Side-chain requirements for a minibinder against a Flavobacteriaceae transferase

A protein surface that mixes aromatic rings, small hydrophobic groups and charged side chains poses a chemical problem: a binder must cover the nonpolar parts while giving each polar group either a partner or access to water. The target here, a transferase from Flavobacteriaceae or possibly one domain of it, offers such a surface to a 63-residue minibinder. All structures and binding effects are computational estimates that experiments would have to confirm.

Target sequence: MNNSIISDKATIGKNVSIGHFCIIEDDVVIGDNTVLRNYVELRRGTVIGEHCYIDSRVSSSGNCQIGDHVIVRYDSIIARGVRIDDHAYICPKLMTNNLNTEKDSIGGAYIGKHAFIGTSCVLQHGISIGNHAVIGALSFVNKDVPTSEVWYGNPATFRKKKGN

Starting binder sequence: GDFGDFSQEEMEEMFQDFADDPELRERALSHFRETGFYSEFFGAEDDNSEEEFLAAMDAFLNQ

Computed backbone of the complex, before any changes:
């Protein structure tokens, strides 16, 4: 017995696995071959691509986008307007800070392709994490992180360019 | 490595999660191969990074 509540107005792809005690609201889209573990809440308008792994107790605030082949580990909060691009790896306990919905591209943070976000990070509203960037664990990121850079700390600062 | 808090302890927690969830393990290992993850932990010039990571994981998982 699954005990999940799944809106009949959600679009669920082929071979999607949904665990126990999930809530999937209207207008959610989940691509083929994506796995949702247990206690996942996807609020209205959340879009998740194909071949993703959404771990237990991940919550989205709605109207956010996750691309293809993304891994989001447990206890992460994906705020309204956040965009996570293909192949990003999000370690456990990511917090994306809330946003002002009136003034910009919906205010959510952007996490670029192939980015790696360490455990227990906090991303400030409106920042961009560049493609292939690495954010070290326990970081507060309040500025844009360029492509392929490694940042960590509270607040996070540049540490090195990958490949150096 | 020198990526901040990517510590031995964080690596071992990741390995334990992989032991507990084979589907996560498969997807994560595929992701790591595709994204250059191994270079990030062992340096850009280390041709054996993937083999070393997998050996460490196997050693941890078989304890």
């Amino acid at each position: 017995m699954n005990n999940s509540i799944i809106s009949d107005k959600a679009t669920i792809g082929k071979n999607v696995s949904i665990g126990h005690f999930c809530i999937i609201e209207d207008d959610v889209v989940i691509g083929d071959n994506t796995v949702l573990r247990n206690y996942v809440e996807l609020r209205r308008g959340t879009v998740i691509g194909e071949h993703c792994y959404i771990d237990s107790r991940v919550s989205s605030s709605g109207n956010c986008q996750i691309g293809d082949h993304v891994i989001v580990r447990y206890d992460s909060i994906i705020a309204r307007g956040v965009r996570i691009d293909d192949h990003a790896y999000i370690c456990p306990k990511l917090m994306t800070n809330n946003l002002n919905t009136e003034k910009d591209s919906i205010g959510g943070a952007y996490i670029g392709k192939h980015a790696f976000i360490g455990t227990s990070c906090v991303l400030q509203h409106g920042i961009s994490i560049g493609n292939h960037a690495v954010i070290g664990a326990l970081s507060f990121v309040n500025k844009d992180v360029p492509t392929s850079e490694v940042w960590y700390g509270n607040p996070a600062t540049f540490r090195k360019k990958k490949g150096n | 490595g020198d990526f901040g808090d990517f510590s031995q302890e964080e690596m071992e927690e990741m390995f334990q999660d992989f032991a507990d969830d084979p589907e996560l393990r498969e997807r994560a290992l595929s992701h790591f191969r595709e994204t250059g993850f191994y270079s990030e932990f062992f340096g850009a010039e280390d041709d054996n990074s993937e083999e070393e990571f997998l050996a460490a994981m196997d050693a941890f998982l078989n304890q």

Each mutant carries one binder edit and is compared with the running best. That is initially the starting design, which has no reliably modelled position on the target.

Adding T35S to the binder should make predicted binding no different. Ser35, in the second helix, rests against target His114, but the uncertain starting pose leaves no dependable threonine contacts for comparison. The edit is not kept.

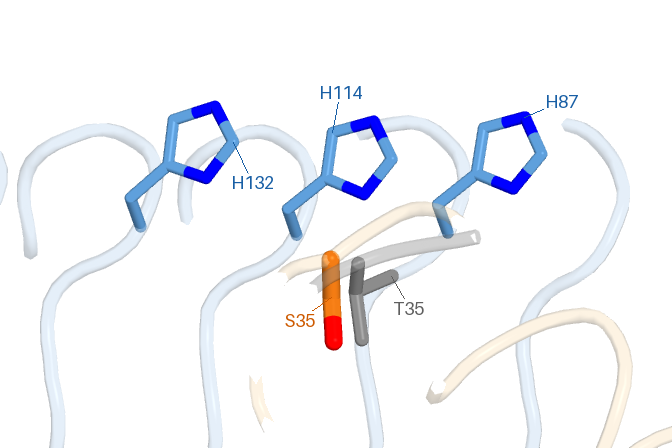
T35S near target His87, His114 and His132, with the old side chain in gray, the new one in orange and target residues in blue. Here and below, any dashes link polar atoms that lie close in one sampled model; only those that persist from model to model count as bonds in the text.

Engineered into the running best, D2S is predicted to preserve binding. It removes a negative charge from the N-terminal loop, where the new serine finds no lasting partner on the target. The starting design stays in place.

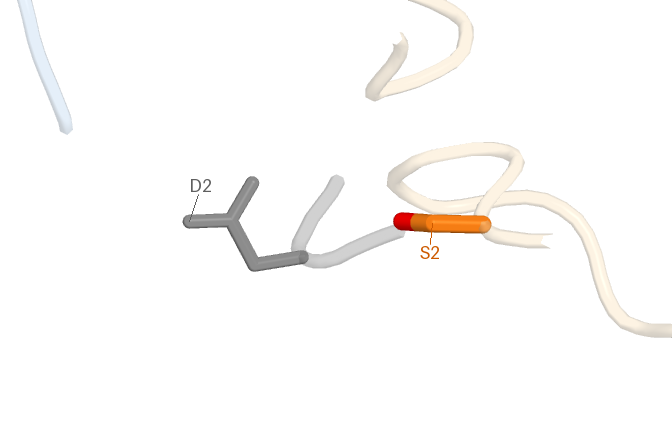
D2S, with the old binder laid onto the new pose and no target residue close enough to draw.

After F37M, the binder is expected to bind tighter. The model now places it on the target, with Met37 of the third helix against target Phe116 and Val134. A flexible, unbranched methionine may fit this hydrophobic patch more easily than a rigid ring. This mutant becomes the running best.

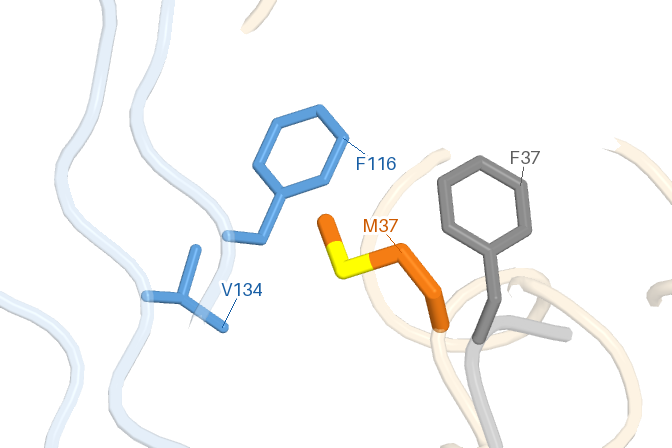
F37M beside target Phe116 and Val134.

Bearing F6M, the binder is expected to bind with about unchanged strength. Loop residue Phe6 lies against target Phe116, whereas methionine makes no consistent contact, and binder Asp5 also leaves target Tyr152. Binder Phe3 moves onto target Phe116 and Val134, which may compensate. The edit is dropped.

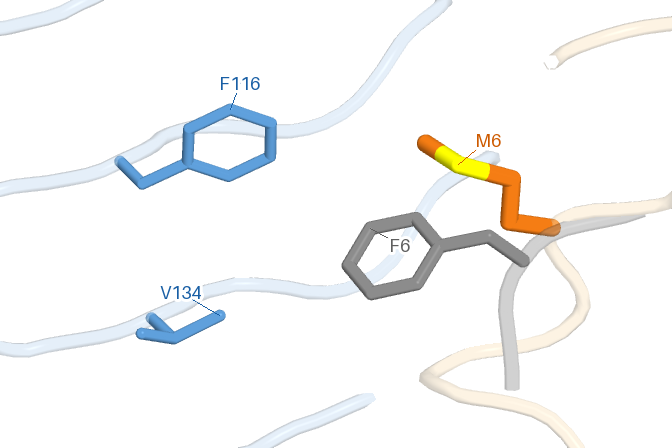
F6M with target Phe116 and Val134.

In the E40D mutant, the predicted interaction is weakened. Glu40, in the third helix, forms a salt bridge with target Lys160, touches target Lys162 and hydrogen-bonds to the backbone of target Gly163. Aspartate pairs with Lys162 instead and loses the other two partners, while binder Asp5, Ala28 and Phe32 also lose contacts. The charge is the same, so the shorter reach is the probable cause. Glu40 stays.

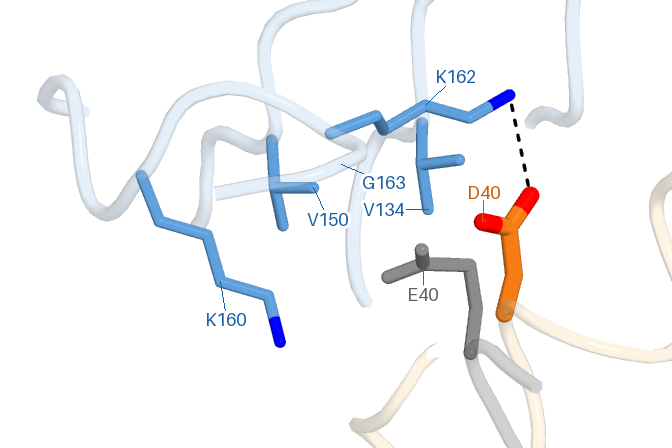
E40D among target Val134, Val150, Lys160, Lys162 and Gly163.

F41V brings a predicted loss of affinity. Both side chains touch target Phe116 from the third helix, but valine offers less surface and suits a helix less well. Contacts also rearrange: binder His31 and Met37 gain target Ile71 and Tyr89 respectively, while binder Asp5, Asp21 and Ala28 lose theirs with target Tyr152, Tyr53 and Tyr89. The large ring may help seat the whole binder, and it is retained.

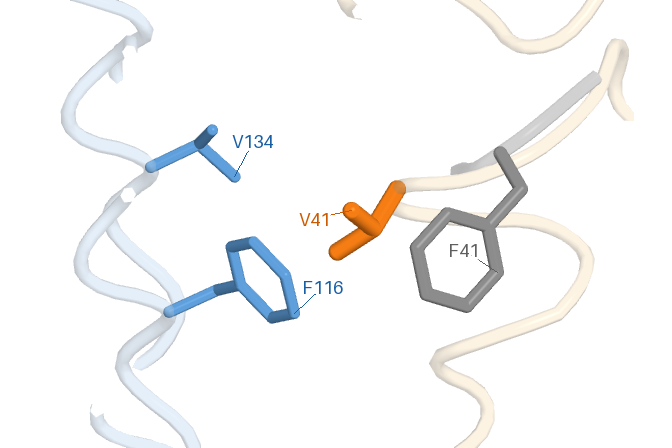
F41V near target Phe116 and Val134, with the old binder laid onto the new pose.

Adding D5F should leave computed binding about the same. Loop residue Asp5 touches and hydrogen-bonds to target Tyr152, whereas phenylalanine settles on no partner, and binder His31 stops packing against target His87. The Tyr152 contact therefore appears dispensable. The running best is unchanged.

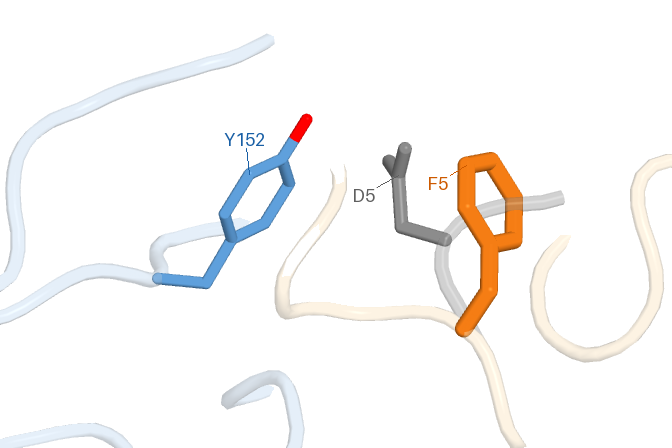
D5F beside target Tyr152.

Introduced into the running best, L24K is predicted to loosen binding greatly. Leu24, in the second helix, lies against target Tyr53 and Arg73, and with lysine the binder no longer has a dependable pose. Replacing a hydrophobic contact with a positive charge beside an arginine plausibly both spoils packing and adds electrostatic repulsion. Leu24 stays.

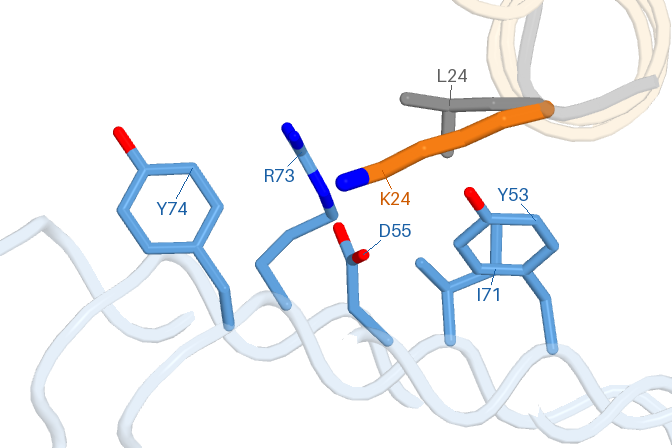
L24K near target Tyr53, Asp55, Ile71, Arg73 and Tyr74, with the mutant laid onto the earlier design's pose.

After H31N, the binder is predicted to bind more tightly. His31, in the second helix, hydrogen-bonds to the backbone of target His87 and packs against that residue and target Tyr89. Asparagine keeps the hydrogen bond and the Tyr89 contact but gives up the His87 packing, and binder Asp5 and Ala28 lose their contacts. These losses do not explain the gain, although a smaller side chain may fit more comfortably. The edit joins F37M in the running best.

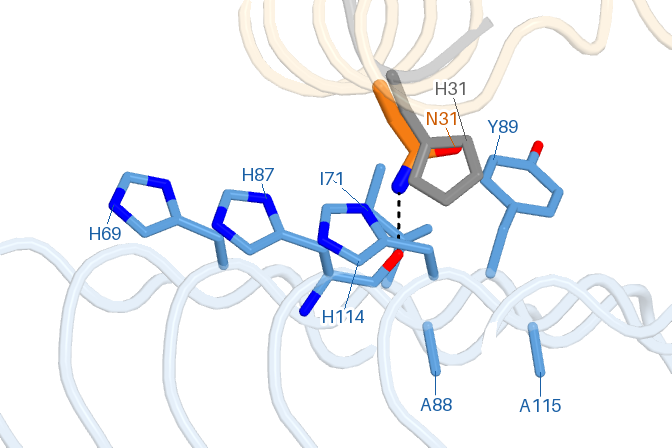
H31N among target His69, Ile71, His87, Ala88, Tyr89 and His114.

Bearing T35S in this new background, the binder is predicted to bind more strongly. Like threonine, serine touches target His114 and hydrogen-bonds through its backbone to target Lys162, but it adds a hydrogen bond to His114. Losing the methyl group may free the hydroxyl to turn toward the ring. The same edit is neutral in the starting design, which suggests that it helps only once the binder is well seated. It is carried forward.

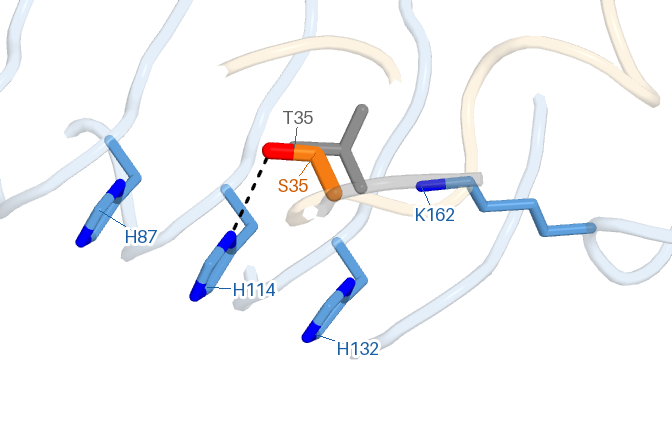
T35S with target His87, His114, His132 and Lys162.

In the R27M mutant, the modelled interaction is greatly weakened. Arg27, in the second helix, donates a hydrogen bond to the backbone of target Asn33 and lies along target Ile71. Methionine rests instead against target His51, Cys52 and Tyr53. Its side chain cannot donate that bond, and the new packing apparently does not replace it. Arg27 stays.

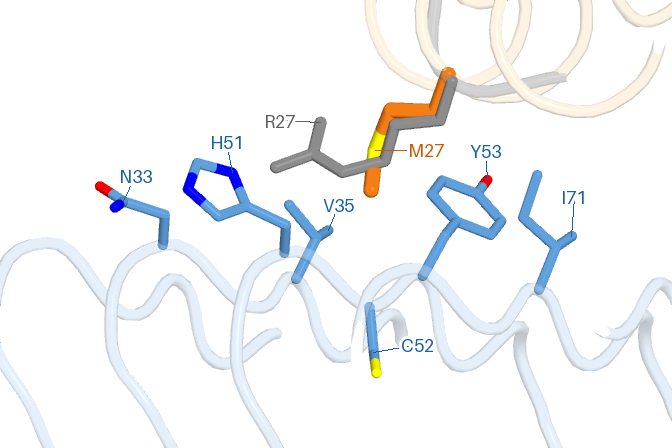
R27M near target Asn33, Val35, His51, Cys52, Tyr53 and Ile71.

D46A carries a large predicted loss of affinity. Neither residue at this loop position holds a contact with the target, and the only interface loss is between binder Asn31 and target Tyr89. That hardly explains so large an effect, and the aspartate may instead support the binder's own conformation. The edit is discarded.

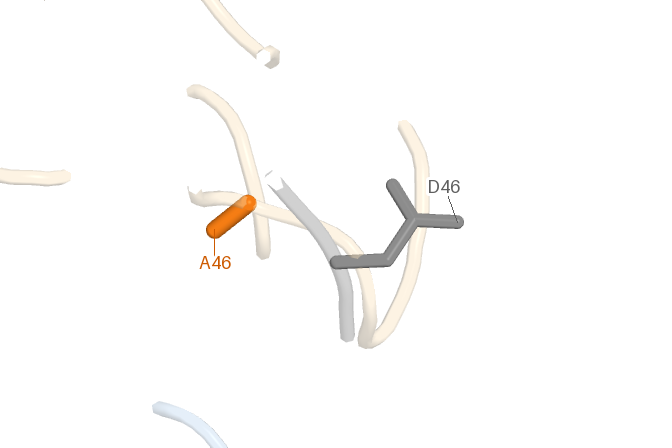
D46A, with no target residue close enough to draw.

Adding F6Y should make predicted binding much weaker. Phe6 touches target Phe116, but with tyrosine the model cannot place the binder reliably. Since methionine is tolerated here in an earlier background, the trouble may lie in accommodating a polar hydroxyl at a nonpolar contact, more than in any strict need for phenylalanine. Phe6 is retained.

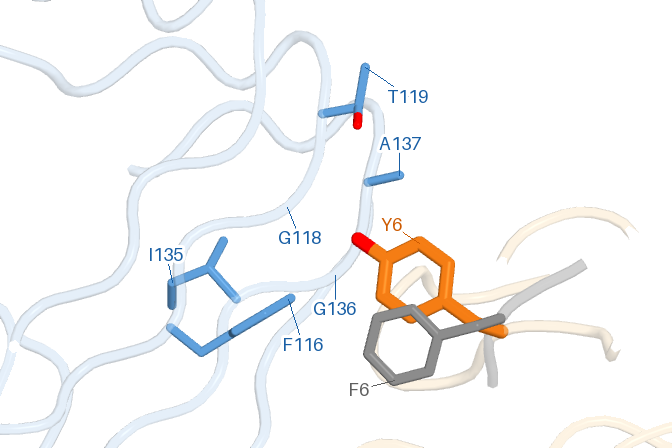
F6Y near target Phe116, Gly118, Thr119, Ile135, Gly136 and Ala137, with the mutant laid onto the earlier design's pose.

Built into the running best, A44S is expected to loosen binding sharply. Neither alanine nor serine in this loop engages the target steadily, yet the binder shifts position. Direct contacts offer no explanation, though the added hydroxyl could disturb the loop that follows the third helix. Ala44 stays.

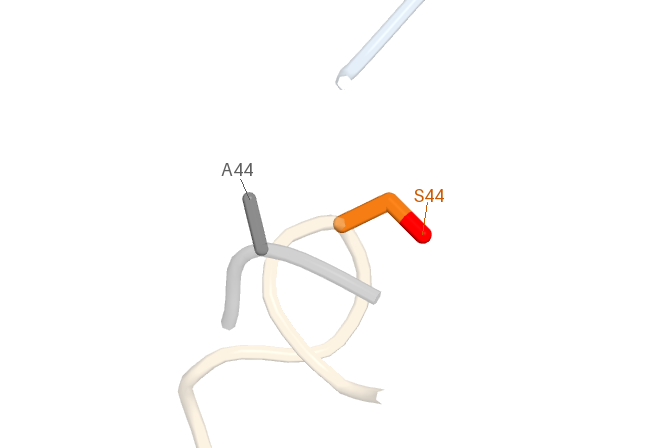
A44S, with the old binder laid onto the new pose and no target residue close enough to draw.

After N31V, the binder is expected to bind about as before. Valine exchanges the hydrogen bond to the target His87 backbone and the Tyr89 contact for packing against target Ile71 and His87. Binder Arg27 leaves Ile71 and gains hydrogen bonds to the backbones of target His51 and Cys52, while binder Asp5 forms a salt bridge with target Lys160. Position 31 thus seems to accept a compact residue of either polarity, perhaps because other contacts adjust. Asn31 remains.

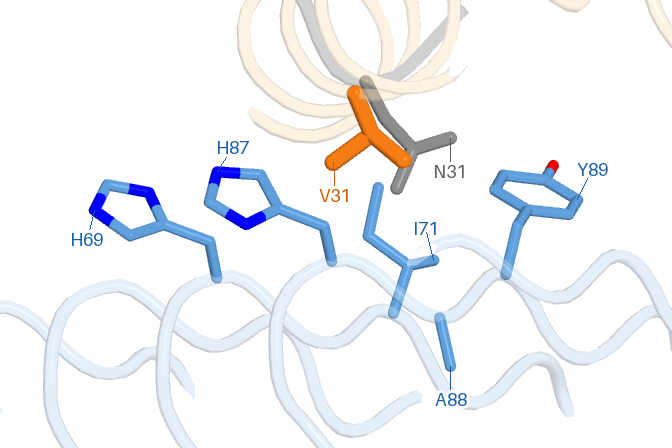
N31V among target His69, Ile71, His87, Ala88 and Tyr89.

Bearing R27F, the binder is predicted to bind far less strongly. The arginine's contacts with target Asn33 and Ile71 give way to an unreliable pose. Phenylalanine, like methionine, is uncharged and has no side-chain donor, so both results suggest that hydrophobic bulk cannot stand in for arginine's polar tip. The edit is dropped.

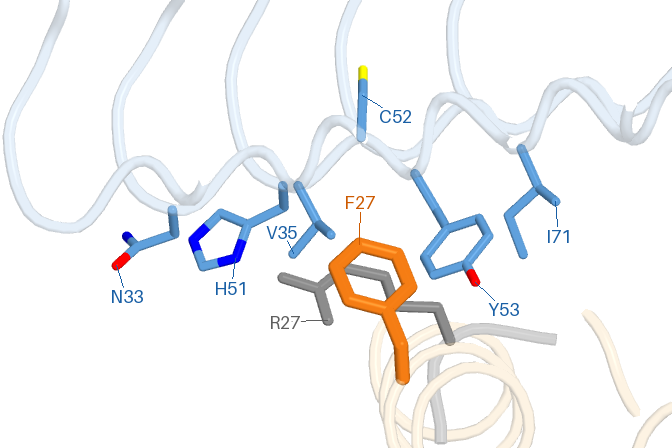
R27F near target Asn33, Val35, His51, Cys52, Tyr53 and Ile71.

In the D17Y mutant, the computed interaction is severely weakened. Asp17, in the first helix, forms a salt bridge with target Arg73, and the tyrosine mutant has no settled pose. Loss of the charge pair is a likely cause, though the bulkier ring may contribute. Asp17 stays.

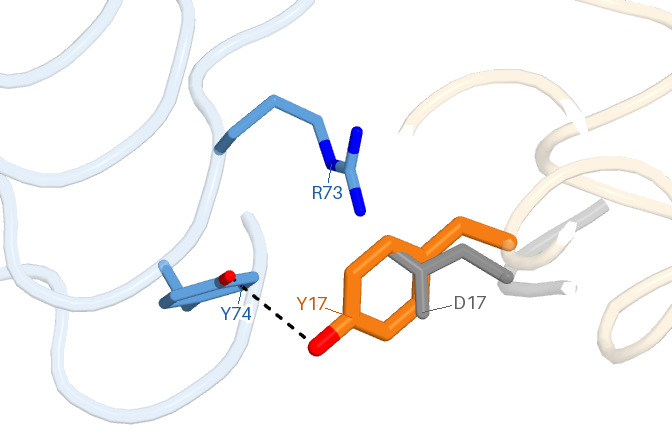
D17Y beside target Arg73 and Tyr74.

The best design overall carries H31N, T35S and F37M. It is predicted to bind far better than the starting design and has a confidently modelled interface.

Final binder sequence: GDFGDFSQEEMEEMFQDFADDPELRERALSNFRESGMYSEFFGAEDDNSEEEFLAAMDAFLNQ

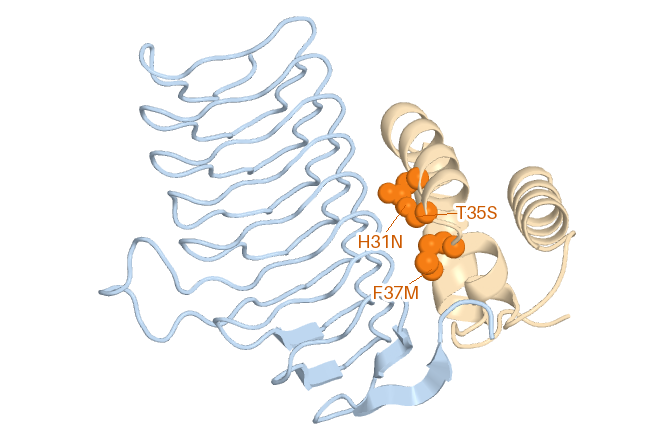
The final complex, with the target in pale blue, the binder in pale orange and the side chains that differ from the start as orange spheres.

The predictions favor a binder that covers target Phe116 with nonpolar side chains: flexible Met37, which also reaches target Val134, large Phe41, and Phe6, where methionine is tolerated. Binder Leu24 supplies a second hydrophobic contact at target Tyr53 and Arg73. Around these, the models favor an acid at position 17 for target Arg73, arginine at 27 for the target backbone, and glutamate at 40, long enough to reach target Lys160 and Gly163. Position 31 suits a compact residue, and position 35 a serine facing target His114. Binder Glu13 (with target Tyr74), Asp21 (with target Arg37 and Tyr53) and Phe32 (with target Tyr89 and Phe116) complete the interface but are untested.

The predictions argue against a positive charge at binder position 24, a hydroxyl-bearing ring at 6, shorter side chains at 40 and 41, and uncharged replacements at 17 and 27. They also favor keeping Ala44 and Asp46, which appear to matter despite making no steady contact with the target.